Client: The target is a type II toxin-antitoxin system HicB family antitoxin from an Acidobacteriota bacterium.

Target sequence: MAVVHIEAEIPWRIRRVYGEHWVGICDPLELTVESETWADLMEDIALTLDAMLHDLLSNNELDQFLQDRGWTAHGPTDGAEAVRFDVPFIPALVQPDDSTAAFHR

Starting nanobody: EVQLVESGGGLVQAGGSLRLFCAASGFTVSDVLMAWLRQAPGKRREWVALINKNGNTNYADSVKDRFTISRDNAKNTVSLQMNSLKPEDTAIYFCARFGPGVRVLWGQGTQVTVSS

The predicted pose of the binder on its target:
């Protein structure tokens, strides 16, 4: 298994929402991930990013996707080898009051 | 309103086959990236099969050539055919929606147990 390292700054706004579950929002990717715990959310974000990049790689769309966002990849990306994507993301915890008010309206 | 419901899990002997089904409601499975994931006891959740809106598929190395993901657009379902099952395939299997542009969603899961 080869590791492809993604060089990117991928911001995720993380908040705790009503009913004690967690939401991560990535505006550049228009993604929302919800999980029961903080730890589950971190794992689910990583899993989501890995799956999405594999799909792009298999369609020969990964290079354009990265270029459009100013991201780069280091490692094998030709789709012929088994790879795993190491995708950094930057979680930022936001105040629940702002997020809770938006959901309750 | 938006739901994924997995079914078809059960107990099967090693070397056997099983087919899992995922019924989607509230969205169209052919518009997004769909996946099967699994979580074995004491392990992190991993994706095992992907199918995108164009019908292109991808598989984790551990299941390649044994598992087949497919989609029935008329029924709005995704399925996973699992052949040559091994005890290490024992896990809870989840159907998932990924995207860009959508909320990531997965169901409650269905248990698959492979006995030797």
């Amino acid at each position: 298994m080869a590791v492809v390292h993604i060089e990117a700054e991928i911001p995720w706004r993380i908040r705790r929402v009503y009913g004690e579950h967690w939401v991560g929002i990535c505006d550049p990717l228009e993604l929302t991930v919800e999980s029961e715990t903080w730890a589950d959310l971190m794992e689910d974000i990583a899993l989501t990013l890995d799956a999405m990049l594999h799909d792009l790689l298999s369609n020969n769309e990964l290079d354009q996707f990265l270029q459009d966002r100013g991201w780069t990849a280091h490692g094998p990306t030709d789709g012929a080898e088994a790879v795993r994507f190491d995708v950094p993301f930057i979680p930022a915890l936001v105040q629940p009051d702002d997020s809770t008010a938006a959901f309750h309206r | 309103e938006v739901q994924l419901v997995e079914s078809g899990g059960g107990l099967v002997q090693a070397g056997g086959s099983l087919r899992l089904f995922c019924a989607a409601s509230g969205f169209t499975v052919s518009d997004v990236l769909m996946a099967w994931l699994r979580q074995a006891p004491g392990k992190r959740r991993e994706w095992v099969a992907l199918i995108n809106k164009n019908g292109n598929t991808n598989y984790a190395d551990s299941v390649k050539d044994r598992f087949t993901i497919s989609r029935d657009n008329a029924k709005n379902t995704v399925s996973l055919q699992m052949n040559s099952l091994k005890p290490e395939d024992t896990a809870i299997y989840f159907c998932a929606r990924f995207g860009p542009g959508v909320r990531v969603l997965w169901g409650q899961g269905t248990q698959v147990t492979v006995s030797s």

Consultant: Every structure and binding effect here is computed, not measured.

Client: Numbering each chain sequentially, what does N56T do in the binder's CDR2?

Consultant: It is predicted to weaken binding. Asn56 hydrogen-bonds to target Asn59, whereas threonine only grazes target Ser58 and Asn59. The lost bond is the likely cost.

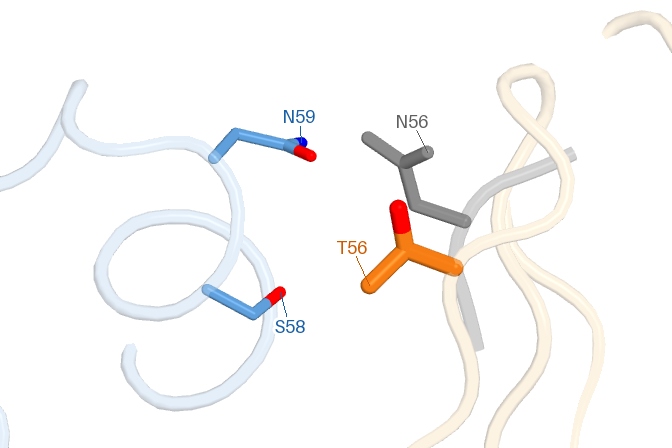
N56T beside target Ser58 and Asn59, with the old side chain gray, the new one orange and target residues blue. Here and below, any dashes link polar atoms that lie close in one sampled model; the text goes by what most predictions agree on, which may be fewer bonds.

Client: And L33M, in CDR1?

Consultant: The modelled interface deteriorates. Methionine rests against target Met52 and Asp55 just as leucine does, so the contacts don't explain the loss.

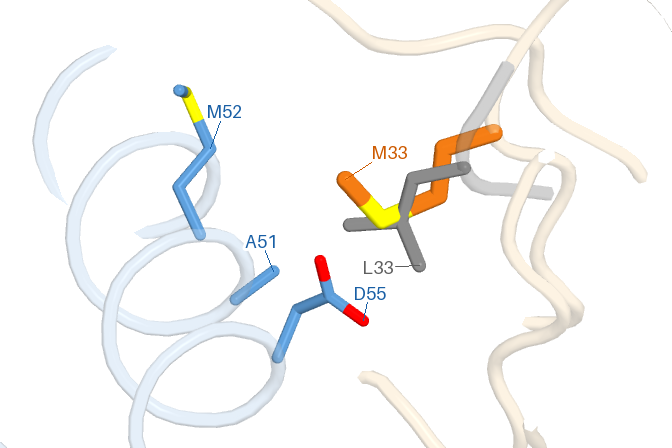
L33M with target Ala51, Met52 and Asp55.

Client: What about D31E in the same loop?

Consultant: Predicted binding is essentially unchanged. Neither acid makes lasting contact with the target, so the extra methylene presumably has little to act on. Asp31 stays.

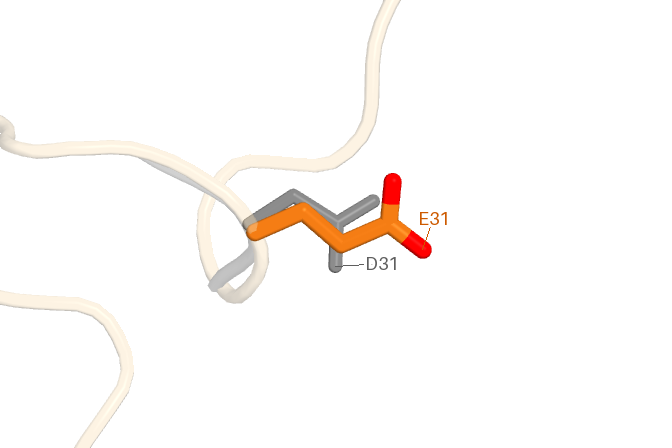
D31E, with no target residue near enough to draw.

Client: How does N52R in CDR2 fare?

Consultant: This mutant is far less likely to bind, by the model. Asn52 hydrogen-bonds to target Asp55 and Asn59. With arginine the binder cannot be placed reliably, so it is only an inference that the long side chain fits poorly here.

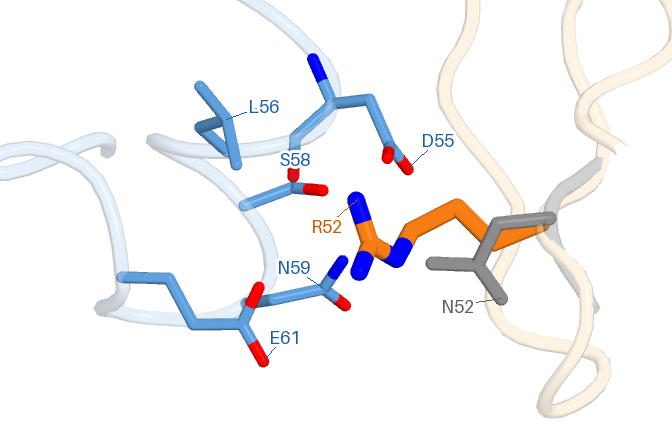
N52R laid onto the earlier design's pose, with target Asp55, Leu56, Ser58, Asn59 and Glu61.

Client: What happens with L33K?

Consultant: It is predicted to weaken binding greatly, and no trustworthy arrangement of the complex emerges. Leucine lies against target Met52 and Asp55, and a charge may be poorly tolerated beside the nonpolar methionine.

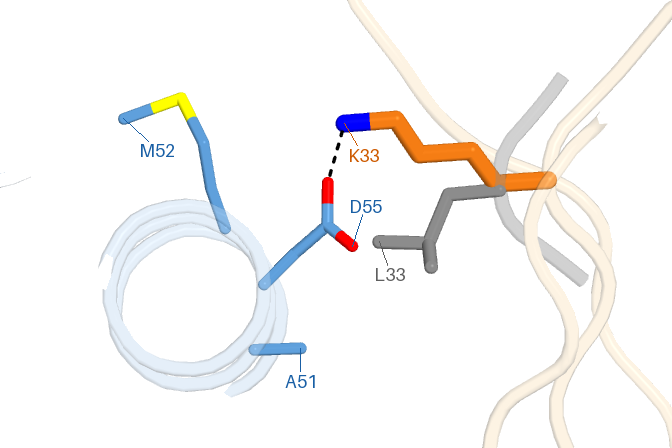
L33K near target Ala51, Met52 and Asp55.

Client: And N52S?

Consultant: The modelled interface improves, and this becomes the working design. Serine keeps the hydrogen bonds to target Asp55 and Asn59 without pressing against Asp55 as asparagine does. A smaller polar group may reach the same partners with less crowding.

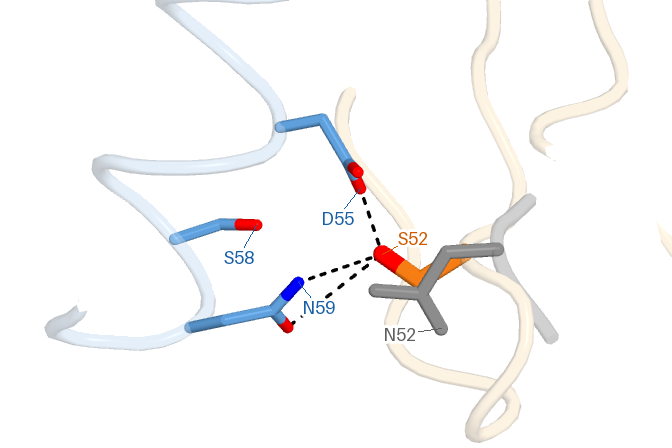
N52S with target Asp55, Ser58 and Asn59.

Client: With Ser52 in the binder, what does N56T do?

Consultant: Predicted binding holds about level, and Asn56 is retained. Threonine now preserves the hydrogen bond to target Asn59 and sits against both it and Ser58. That may be why it costs less than before: a substitution's effect can depend on its neighbours.

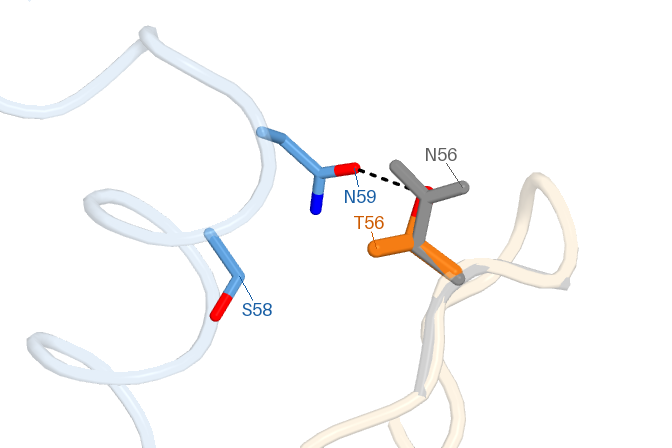
N56T next to target Ser58 and Asn59.

Client: What about S52H?

Consultant: The model makes this mutant less likely to bind. Histidine still hydrogen-bonds to target Asp55 and Asn59, and also leans on both. More contact need not help: serine, asparagine, histidine and arginine together suggest that smaller suits this position.

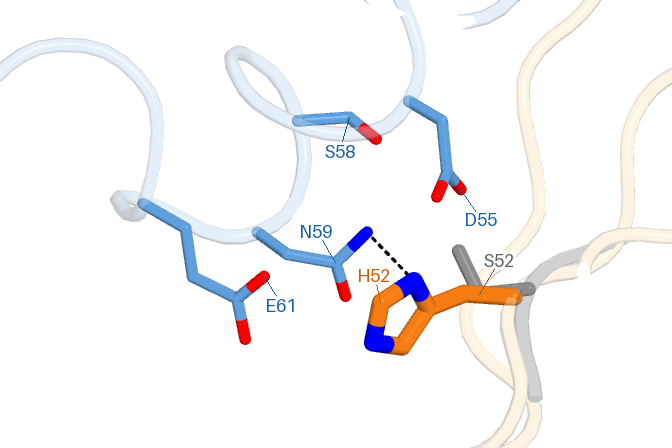
S52H among target Asp55, Ser58, Asn59 and Glu61.

Client: How does N56D compare?

Consultant: It is predicted to weaken binding. The hydrogen bond to target Asn59 dwindles to a glancing contact. Aspartate has asparagine's shape, but it adds a charge and cannot donate a hydrogen bond, either of which could be responsible.

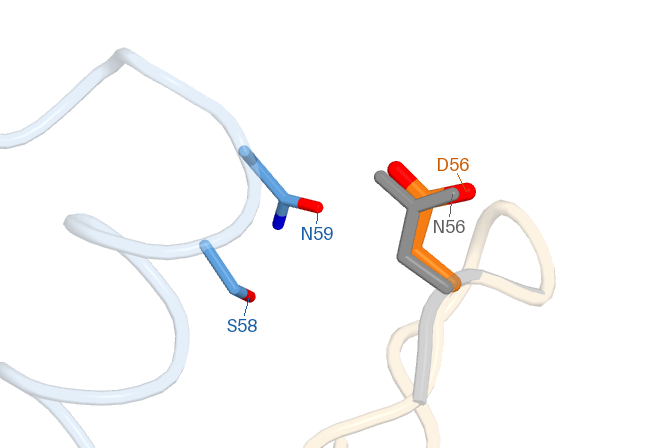
N56D with target Ser58 and Asn59.

Client: Back in CDR1, what does L33A do?

Consultant: The modelled interface deteriorates. Alanine loses target Met52 and scarcely reaches Asp55. Binder Phe98 shifts from target Thr48 to those two residues, perhaps filling the gap, while binder Ser52 loses its bond to Asp55. A new backbone hydrogen bond between binder Val102 and target Glu30 apparently cannot compensate.

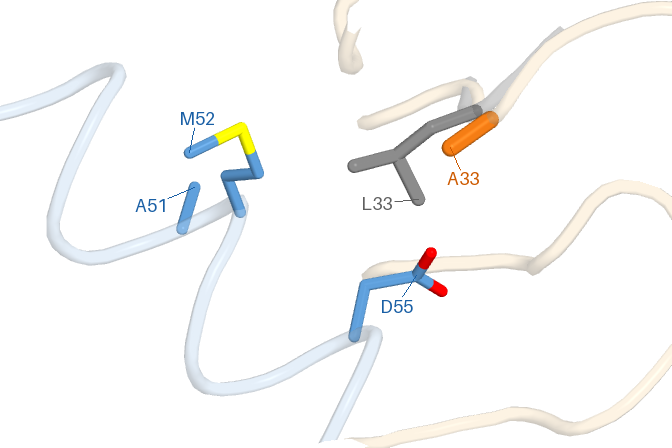
L33A facing target Ala51, Met52 and Asp55.

Client: And N58Y, in CDR2?

Consultant: Binding is predicted to weaken. In the working design, Asn58 hydrogen-bonds to target Ser58. Tyrosine instead settles against target His54, as does binder Leu50. Binder Leu33 also loses target Met52, and binder Ser52 its bond to target Asp55, so the ring seems to unsettle the surrounding patch.

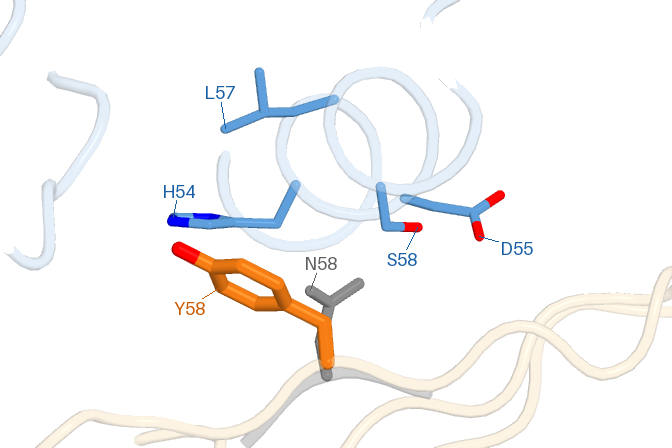
N58Y with target His54, Asp55, Leu57 and Ser58.

Client: What comes of L33P?

Consultant: By the model, it is less likely to bind. Proline touches target Asp55 but not Met52. Binder Ser52 loses its bond to target Asp55, and binder Phe98 leaves target Thr48. These losses seem to outweigh new hydrogen bonds from binder Asn56 to the target's Ser58 backbone and from binder Asn58 to target His54.

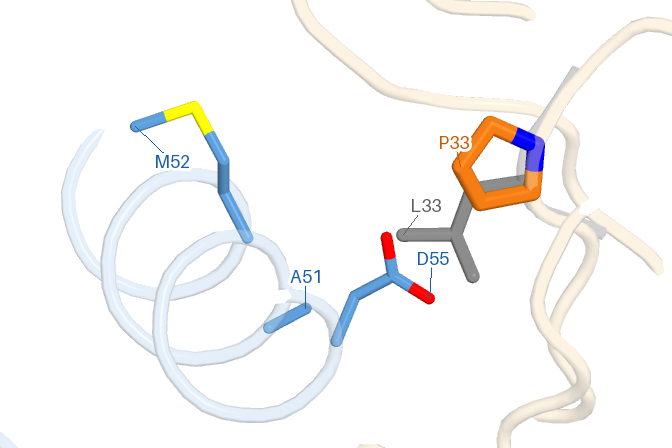
L33P beside target Ala51, Met52 and Asp55.

Client: And L33E?

Consultant: The modelled interface deteriorates sharply. Glutamate gives up target Met52 and brings a negative charge close to target Asp55, which probably repels it. Binder Phe98 again moves from target Thr48 to Met52 and Asp55.

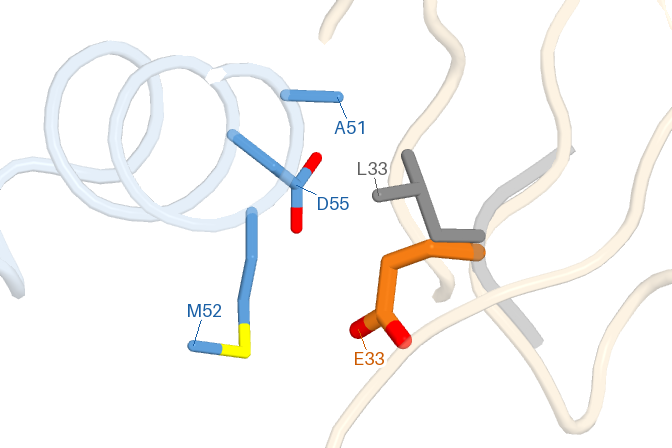
L33E with target Ala51, Met52 and Asp55.

Client: What does L33K do now that the binder carries Ser52?

Consultant: Again it is predicted to weaken binding greatly. Lysine forms a salt bridge with target Asp55 but loses Met52, and binder Phe98 comes away from target Thr48. Pairing charges appears to be no replacement for leucine's nonpolar fit.

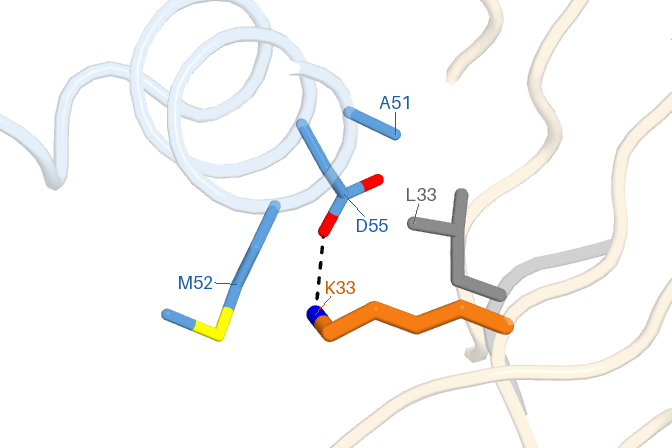
L33K alongside target Ala51, Met52 and Asp55.

Client: How about N54R in CDR2?

Consultant: This mutant is less likely to bind, by the model. Asn54 hydrogen-bonds to target Asn59 in the working design, and arginine trades that for a salt bridge with target Glu61. Binder Ser52 also loses its bonds to target Asp55 and Asn59, probably too high a price.

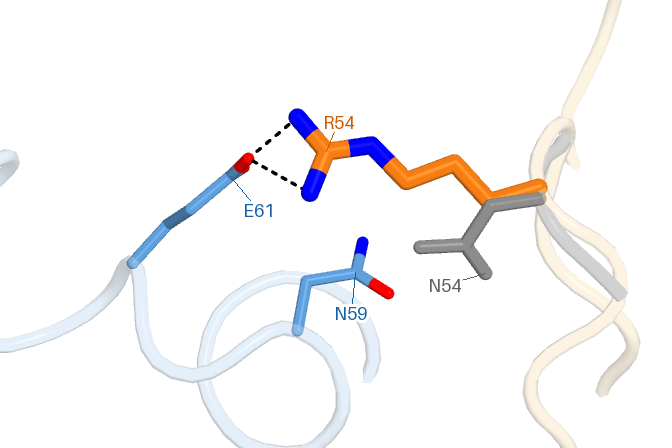
N54R with target Asn59 and Glu61.

Client: In CDR3, what does V104T do?

Consultant: It is predicted to strengthen binding, and joins N52S in the working design. Threonine keeps valine's backbone hydrogen bond to Thr32 and its packing against Val33, both on a target strand. Its similarly shaped side chain adds a hydrogen bond to Thr48 on a target helix, the likely source of the gain.

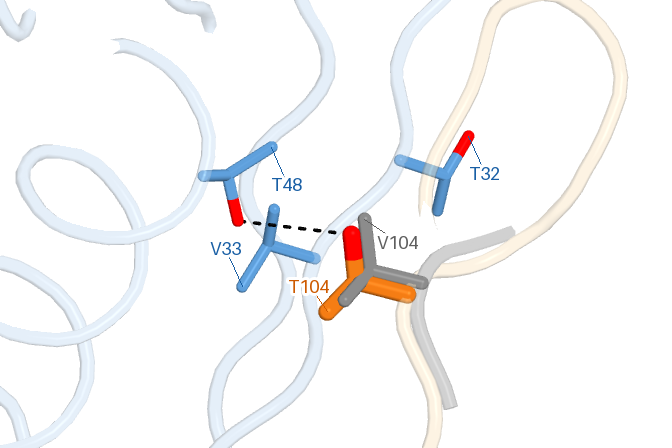
V104T with target Thr32, Val33 and Thr48.

Client: And L50G, in CDR2?

Consultant: The modelled interface improves, so this substitution is kept too. Leucine touches target Ala51, while glycine has no stable contact. In the binder's framework, Arg44 shifts from target Glu43 to the like-charged Arg84, Trp106 gains target Leu47, and Trp47 loses both Leu47 and its bond to target Asp50. Removing bulk may let the binder resettle, but these contacts don't clearly explain the gain.

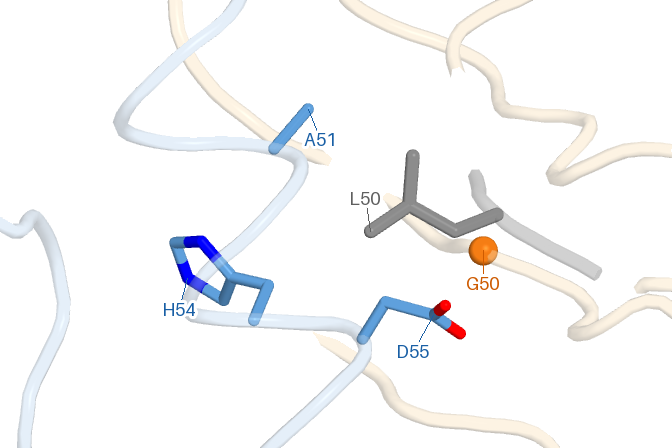
L50G near target Ala51, His54 and Asp55.

Client: What about F98L in CDR3?

Consultant: It is far less likely to bind, by the model. Leucine still meets target Thr48 and Ala51. Binder Trp47 loses target Ala51 and binder Arg44 loses target Arg84, while binder Leu37 and Trp106 gain target Leu47 and Asp44, respectively. That hardly explains so large a drop, though the broad aromatic ring may cover the helix better.

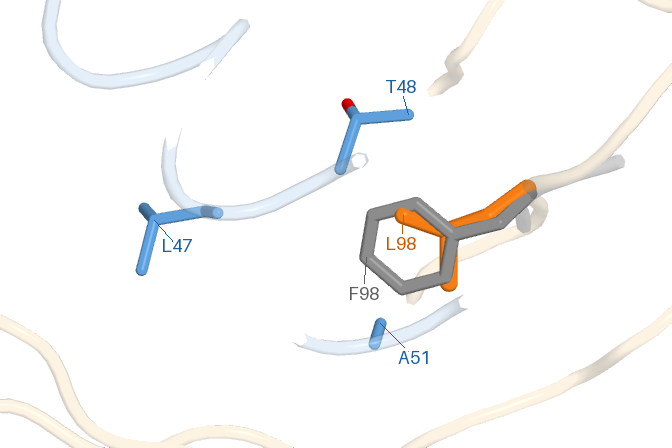
F98L with target Leu47, Thr48 and Ala51.

Client: Which design is best overall?

Consultant: N52S/V104T/L50G, which is predicted to bind far better than the starting nanobody and has a confidently modelled interface.

Its sequence: EVQLVESGGGLVQAGGSLRLFCAASGFTVSDVLMAWLRQAPGKRREWVAGISKNGNTNYADSVKDRFTISRDNAKNTVSLQMNSLKPEDTAIYFCARFGPGVRTLWGQGTQVTVSS

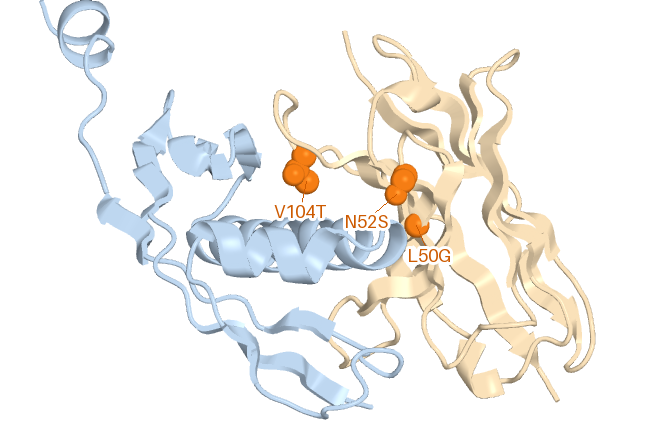
The whole final complex, target pale blue and binder pale orange, with the N52S/V104T/L50G substitutions as orange spheres.

Client: So what does this target want from a binder?

Consultant: The predictions favor nonpolar cover for its helix: binder Phe98 over target Thr48 and Ala51, and binder Leu33, which ends up against target Ala51 and Asp55. Framework Arg45, Trp47 and Trp106 also line that helix, though none is varied here. Binder Gly101 and Thr104 make backbone bonds to the target strand at Glu30 and Thr32, with the threonine also bonding to target Thr48.

In CDR2 they favor glycine over leucine at 50, a small polar serine at 52, and asparagines at 54, 56 and 58, near target Asp55, Ser58 and Asn59. They disfavor bulky replacements at binder positions 52, 54 and 58, aspartate at 56, leucine at 98 and either charge at 33, even when a salt bridge can form.